Client: My target is a bacterial transcriptional activator domain-containing protein from unclassified Aeromicrobium.

Target: MAVLHELDRTDAVVRGRHHSEWVATLDRLRARGRDDTGLALLLECMAAAEREAWATQGVPPQEYAHRAAVIHRRRRDYAAEVEVLERWIAACPEPRDPYSRLAVRLVKARRLRDAASQARRRA

Starting minibinder: MKIYEILKDLPGEKDWEIFLDNFDEAYDRLLKIEPDELSEEEREIVRELKKLAFYGFNKEKARKILRRVERAARRQ

The two are predicted to dock like this:
Amino acid sequence: MAVLHELDRTDAVVRGRHHSEWVATLDRLRARGRDDTGLALLLECMAAAEREAWATQGVPPQEYAHRAAVIHRRRRDYAAEVEVLERWIAACPEPRDPYSRLAVRLVKARRLRDAASQARRRA
Amino acid sequence: MKIYEILKDLPGEKDWEIFLDNFDEAYDRLLKIEPDELSEEEREIVRELKKLAFYGFNKEKARKILRRVERAARRQ
């Protein structure tokens, strides 16, 4: 069936390549501290992986969301960290293990967001 | 072995949430190392850790890789 194959190709592409072909570039961007550029590319790869997973009824890899979450945590942008982790969870079509790596991270990210929001209201 | 110094404390942590926090921090440090700074064996171990990070992992898969790091470090 050509339709699913064509969707898989176009859905999975970032800047002319399959999203996974950018991982080496993402690694270099992280190693060199280019986090704004890296985050933009991570979100493109994440979107492509989500489209691919939807078309194939699979699960997107968790790595793009995790790397984005790490950048947000470093910047103390806990709301953005929660948002990207919740986005990955929402993209998964099956029940997820609450003790998985990203589920555990999300619990801490929510606590940090809520604590920061509470402190801001008291100021 | 460069990666041993980053990973050495992970096998001893028994609390899963603390282990995951430590793993995430160690993994981020590994991403900062250029591949040409690593031996072939170190690159293989990092590659296996990246597969776990991409596709999900459990305690047993993580321990297997970390035991490999420990064995390699003892040979040096």
């Amino acid at each position: 069936m050509a339709v699913l194959h064509e969707l898989d190709r176009t859905d999975a592409v970032v800047r002319g390549r399959h999203h996974s072909e950018w991982v080496a570039t993402l690694d270099r961007l992280r190693a060199r501290g280019r986090d704004d550029t890296g985050l933009a590319l991570l979100l493109e790869c994440m979107a492509a992986a989500e489209r691919e997973a939807w078309a194939t009824q699979g699960v997107p890899p968790q790595e793009y969301a995790h790397r984005a979450a790490v950048i947000h945590r470093r910047r103390r942008d806990y709301a953005a960290e929660v948002e990207v982790l919740e986005r990955w969870i929402a993209a998964c079509p099956e029940p997820r293990d609450p003790y998985s790596r990203l589920a555990v991270r999300l619990v801490k990210a929510r606590r940090l967001r809520d604590a920061a929001s509470q402190a801001r209201r008291r100021a | 072995m460069k990666i041993y110094e980053i990973l050495k404390d992970l096998p001893g942590e028994k609390d899963w949430e603390i282990f995951l926090d430590n793993f995430d921090e160690a993994y981020d440090r590994l991403l900062k190392i250029e591949p040409d700074e690593l031996s072939e064996e170190e690159r293989e171990i990092v590659r296996e850790l990246k597969k776990l990070a991409f596709y999900g992992f459990n305690k047993e898969k993580a321990r297997k890789i970390l035991r490999r790091v420990e064995r390699a470090a003892r040979r040096q």

Consultant: Every structure and outcome here is a computed prediction, with no assay behind it.

Client: Do the binder mutations D24W and E34M undermine what the starting design does well?

Consultant: Yes, predicted binding collapses, leaving no reliable pose. In helix 2, D24 hydrogen-bonds to target H66 and forms salt bridges with R101 and R105, while loop residue E34 pairs with target R32. Neutral replacements cannot keep those charge pairs, though their effects are inseparable here.

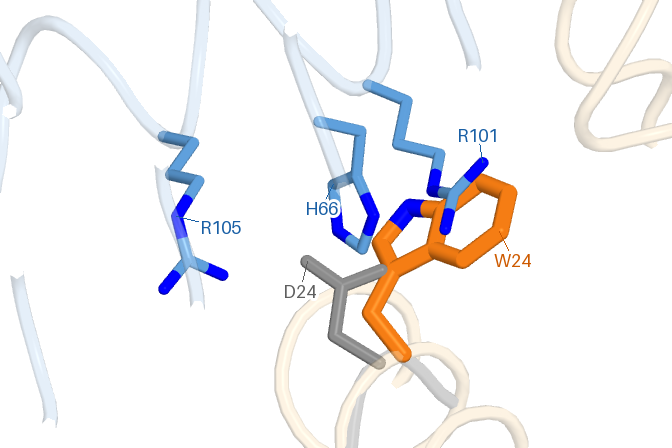
D24W overlaid on the parent's pose near target H66, R101 and R105, with the old side chain gray, the new orange and target residues blue. Here and below, any dashes link polar atoms that lie close in one sampled model; some don't hold up in repeat predictions, and the text doesn't count them.

Client: I only have budget for improvements. Does L49I, A53N, F54H and Y55V together qualify?

Consultant: It qualifies; predicted binding goes up, making this the parent. In helix 3, N53 hydrogen-bonds to target E63 and R101, which alanine only grazed. H54 keeps phenylalanine's packing against target P61, E63 and Y64, adding hydrogen bonds to Q62 and E63. I49 and V55 make little or no contact. The polar additions plausibly help, but no mutation is isolated.

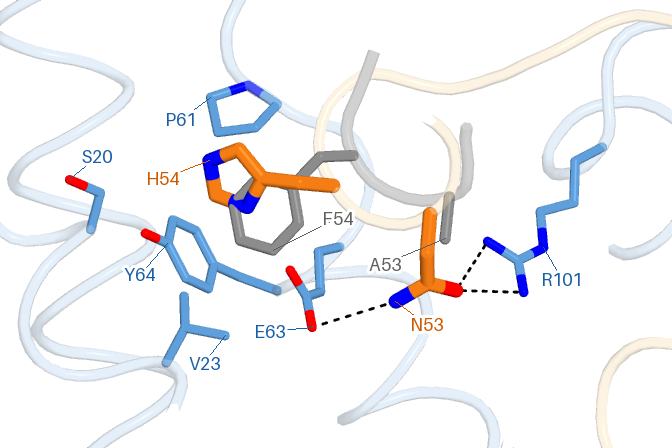
F54H and A53N with target P61, E63, Y64 and R101.

Client: Does D24S reduce affinity?

Consultant: Yes, sharply in the prediction, and no dependable pose remains. Serine is shorter and uncharged, so the salt bridges to target R101 and R105 are probably what it misses.

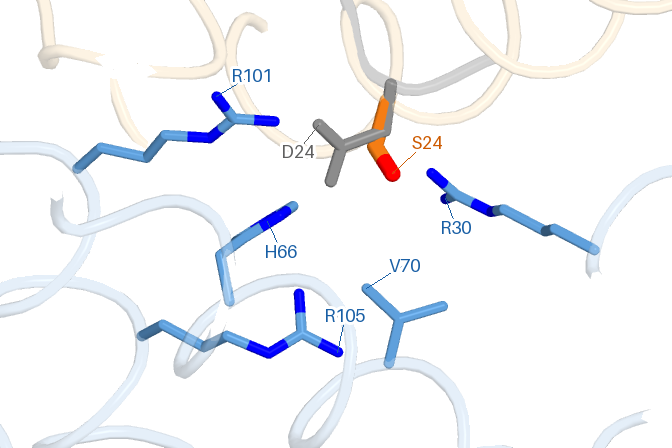
D24S with target H66, R101 and R105.

Client: If the parent acquires L31R, which way would binding move?

Consultant: Probably nowhere; the prediction stays about flat, so the parent stands. In helix 2, packing against target D27 becomes a salt bridge, but the arginine also approaches target R67. Attraction and repulsion may cancel.

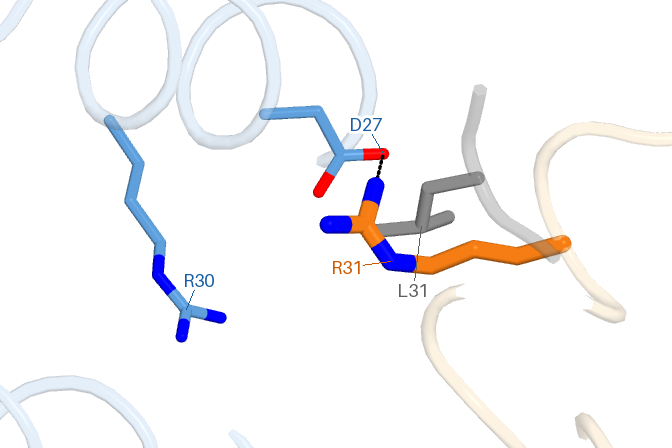
L31R with target D27 and R30.

Client: Describe how a variant with L10K, H54F, F57W and N58S binds.

Consultant: Far more weakly than the parent, by prediction. F54 still packs but loses histidine's hydrogen bonds to target E63, as N53 loses its own. W57 rests against target R101 as phenylalanine did; positions 10 and 58 hardly participate. The lost polar contacts are only a possible cause.

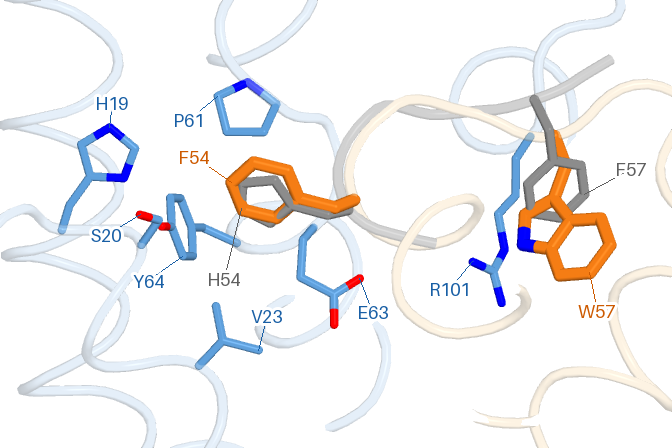
H54F and F57W with target P61, E63, Y64 and R101.

Client: Does N53L undermine the parent?

Consultant: Yes, predicted binding falls. Leucine keeps a backbone hydrogen bond to target R101, but its side chain cannot reproduce asparagine's bonding with E63 and R101. This spot appears to prefer a polar group.

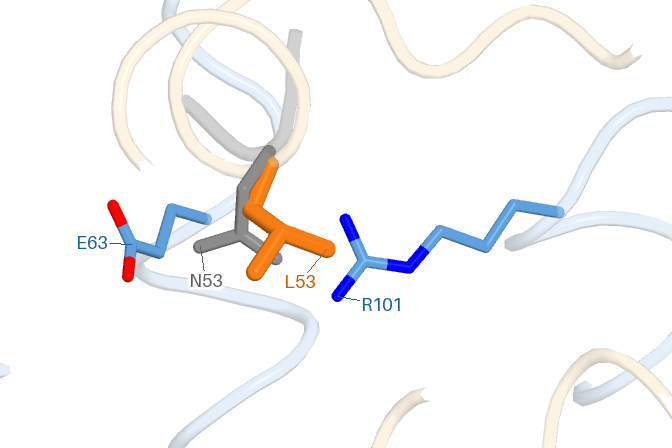
N53L with target E63 and R101.

Client: Does E17I earn a place in my budget?

Consultant: It doesn't; predicted binding goes down. Isoleucine preserves helix 2's contact with target V104 but gives up glutamate's salt bridges to K108 and R111, suggesting that packing alone is insufficient.

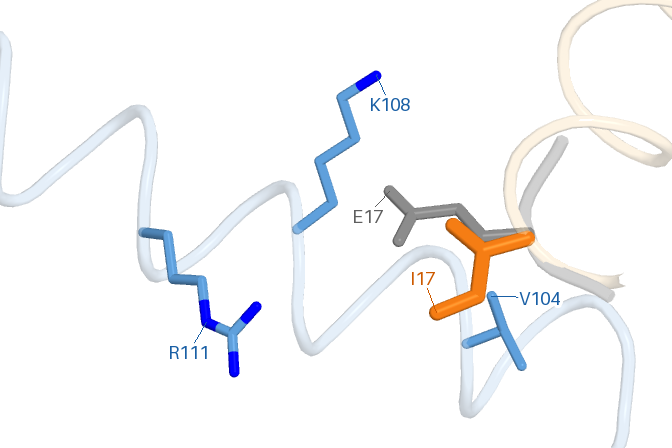
E17I with target V104, K108 and R111.

Client: Do L20E, E37D, N53L and H54F reduce affinity?

Consultant: Yes, predicted affinity plunges, and the placement becomes uncertain. L20E puts charge where leucine lies against target R101 and V104, while N53L and H54F remove polar groups facing E63. E37 has no lasting contact. Only N53L is separately shown to be unfavorable.

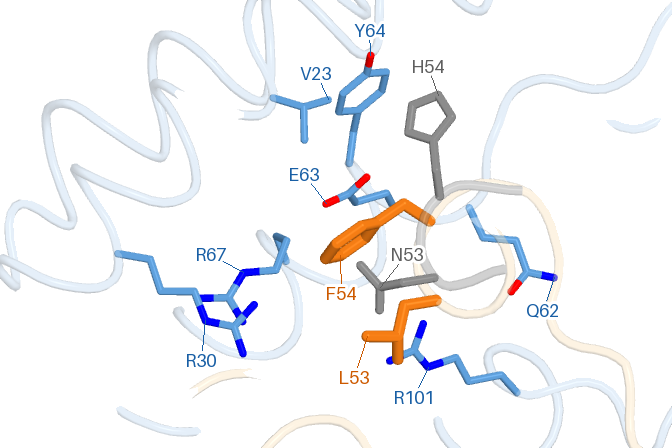
H54F and N53L overlaid on the parent's pose near target E63, Y64 and R101.

Client: Which way would L31K with F57I move binding?

Consultant: Steeply downward, most likely, with no credible pose. L31 contacts target D27, and loop residue F57 lies against target R101. Since position 31 tolerates arginine, I suspect the lost aromatic ring, though lysine may behave differently.

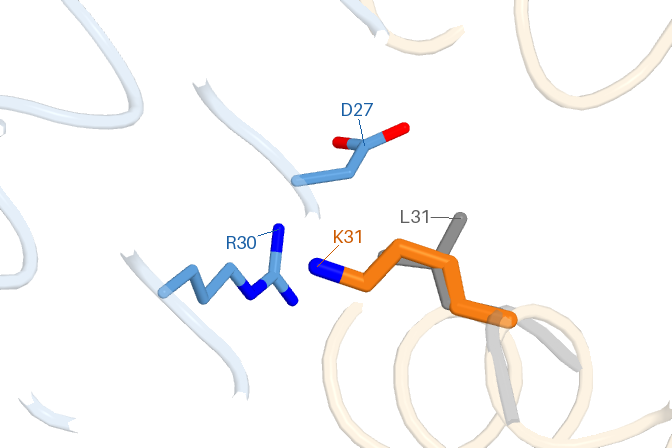
L31K overlaid on the parent's pose near target D27 and R30.

Client: Describe the F57D variant's binding.

Consultant: It is predicted to be weaker than the parent's. Aspartate touches target S100 and hydrogen-bonds to R101's backbone, but forms no salt bridge, and N53 and H54 lose some contacts. A ring against that arginine seems more useful than an opposite charge.

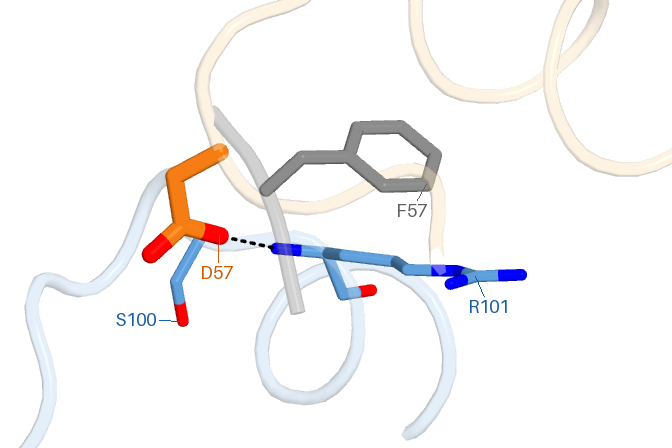
F57D with target S100 and R101.

Client: Do L31F, N53H, V55K and N58H undermine the parent?

Consultant: Yes, severely; the prediction finds no settled pose. Larger rings might crowd position 31's contact with target D27 or disrupt position 53's bonds to E63 and R101. V55 and N58 only brush the target, and the cause remains unresolved.

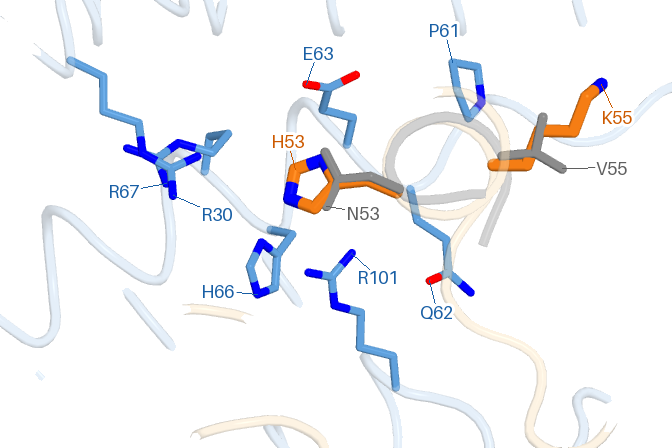
N53H and V55K overlaid on the parent's pose near target P61, Q62, E63 and R101.

Client: Does N53G qualify for the budget?

Consultant: It doesn't; predicted binding drops heavily, without a trustworthy pose. Like leucine, glycine offers no side-chain hydrogen bonds to target E63 or R101. It may also loosen helix 3, which could explain the larger loss.

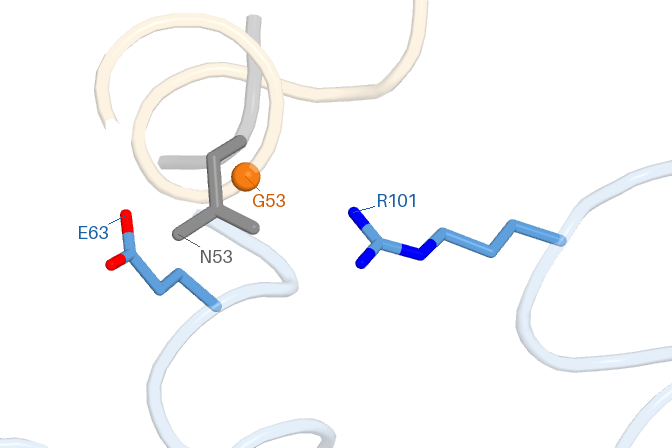
N53G with target E63 and R101.

Client: Do D21E and F57N reduce affinity?

Consultant: Yes, greatly in the model, which cannot place the binder confidently. D21E keeps the charge that pairs with target K108 but lengthens its reach. F57N removes the ring from target R101. Either could contribute.

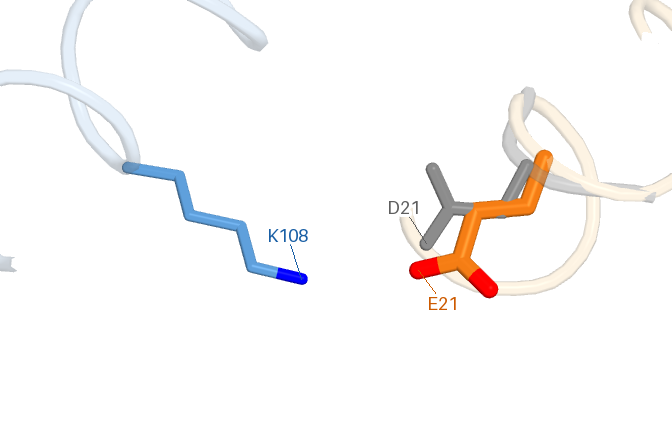
D21E overlaid on the parent's pose near target K108.

Client: If the parent acquires L7F and K51E, where does binding go?

Consultant: Upward, most likely, and this becomes the parent. Neither position, in helices 1 and 3, steadily touches the target before or after. F57 gains a backbone hydrogen bond with target R101, so the benefit may be indirect.

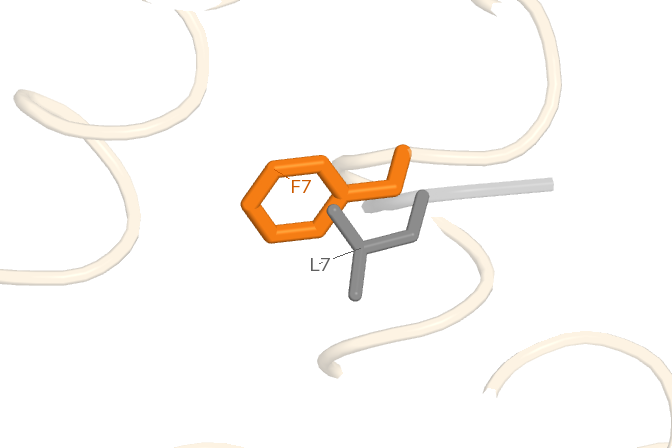
L7F, with no target residue close enough to draw.

Client: Describe binding with D24M, Y27A, H54M and F57K.

Consultant: It is predicted to be far weaker, with no convincing pose. The binder loses D24's charge, Y27's ring against target R30 and H54's ring beside E63 and Y64. F57K also places a positive charge near target R101. Their separate costs are unknown.

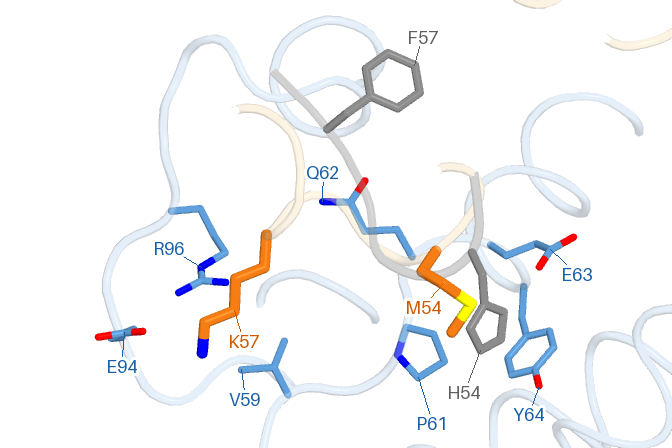
H54M and F57K overlaid on the parent's pose near target P61, E63 and Y64.

Client: Do D24Q and F57T undermine the parent?

Consultant: Yes, predicted binding falls drastically, and the pose is unresolved. Glutamine can hydrogen-bond but cannot form salt bridges with target R101 and R105, while threonine lacks F57's broad face. Both echo earlier losses from single mutations.

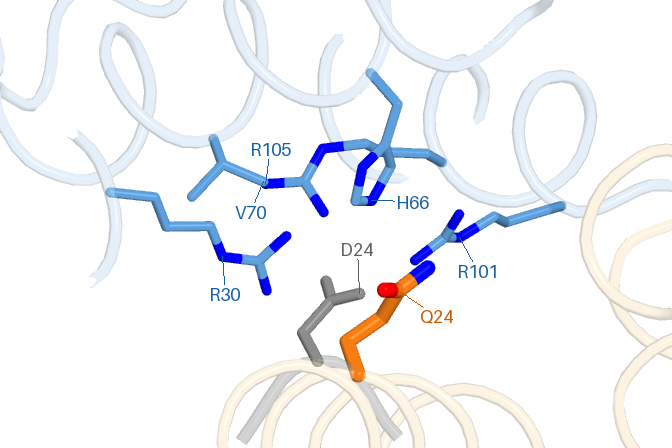
D24Q overlaid on the parent's pose near target H66, R101 and R105.

Client: Is the binder mutation R63M worth my budget?

Consultant: It is; predicted binding rises, giving a new parent. Neither side chain at this helix 4 position holds a target contact. Elsewhere, binder Y27 gains a hydrogen bond and packing with target D27, and binder D28 pairs with target R74, while N53 loses its bond to target E63 and H54 loses contacts with P61 and Q62. How methionine causes this is unclear.

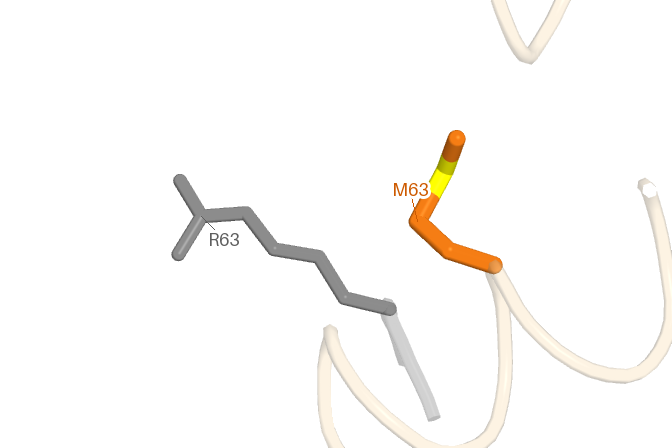
R63M, with no target residue close enough to draw.

Client: Do E17Q, F23W, Y27I and F57W reduce affinity?

Consultant: Yes, by a large predicted margin. Q17 still lies against target V104 and K108 and bonds to V104's backbone, but loses the R111 salt bridge. I27 drops tyrosine's contacts with target D27 and only skims R30. W23 makes no lasting contact, W57 stays against target R101, and binder W16 loses its bond to target Y99. No single mutation can be blamed.

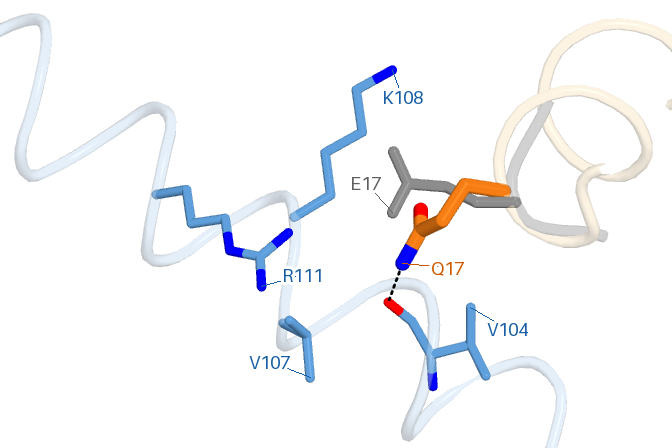
E17Q with target V104, K108 and R111.

Client: Which design is best overall?

Consultant: The R63M round's design, predicted to bind far better than the start, with a confident interface. It carries L7F, L49I, K51E, A53N, F54H, Y55V and R63M.

Final sequence: MKIYEIFKDLPGEKDWEIFLDNFDEAYDRLLKIEPDELSEEEREIVREIKELNHVGFNKEKAMKILRRVERAARRQ

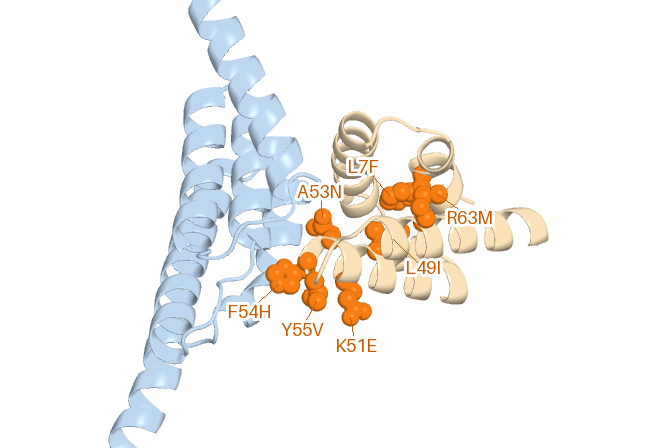
The final complex, with the target pale blue, the binder pale orange and mutated side chains as orange spheres.

Client: What does this target want from a binder?

Consultant: The predictions favor an acidic helix 2 facing the target's basic residues: D24 for R101 and R105, and E17 for R111. Binder D21 and D28 add salt bridges, while W16, L20, Y27 and L31 supply further contacts, though their individual importance is less established.

Beyond that helix, the predictions favor asparagine at 53 to hydrogen-bond with target R101, and phenylalanine at 57 to lie against it. Histidine at 54 fits beside target V23, E63 and Y64, but is never tested alone. Avoid neutralizing positions 17 or 24, putting leucine or glycine at 53, or trading the ring at 57 for a small polar group.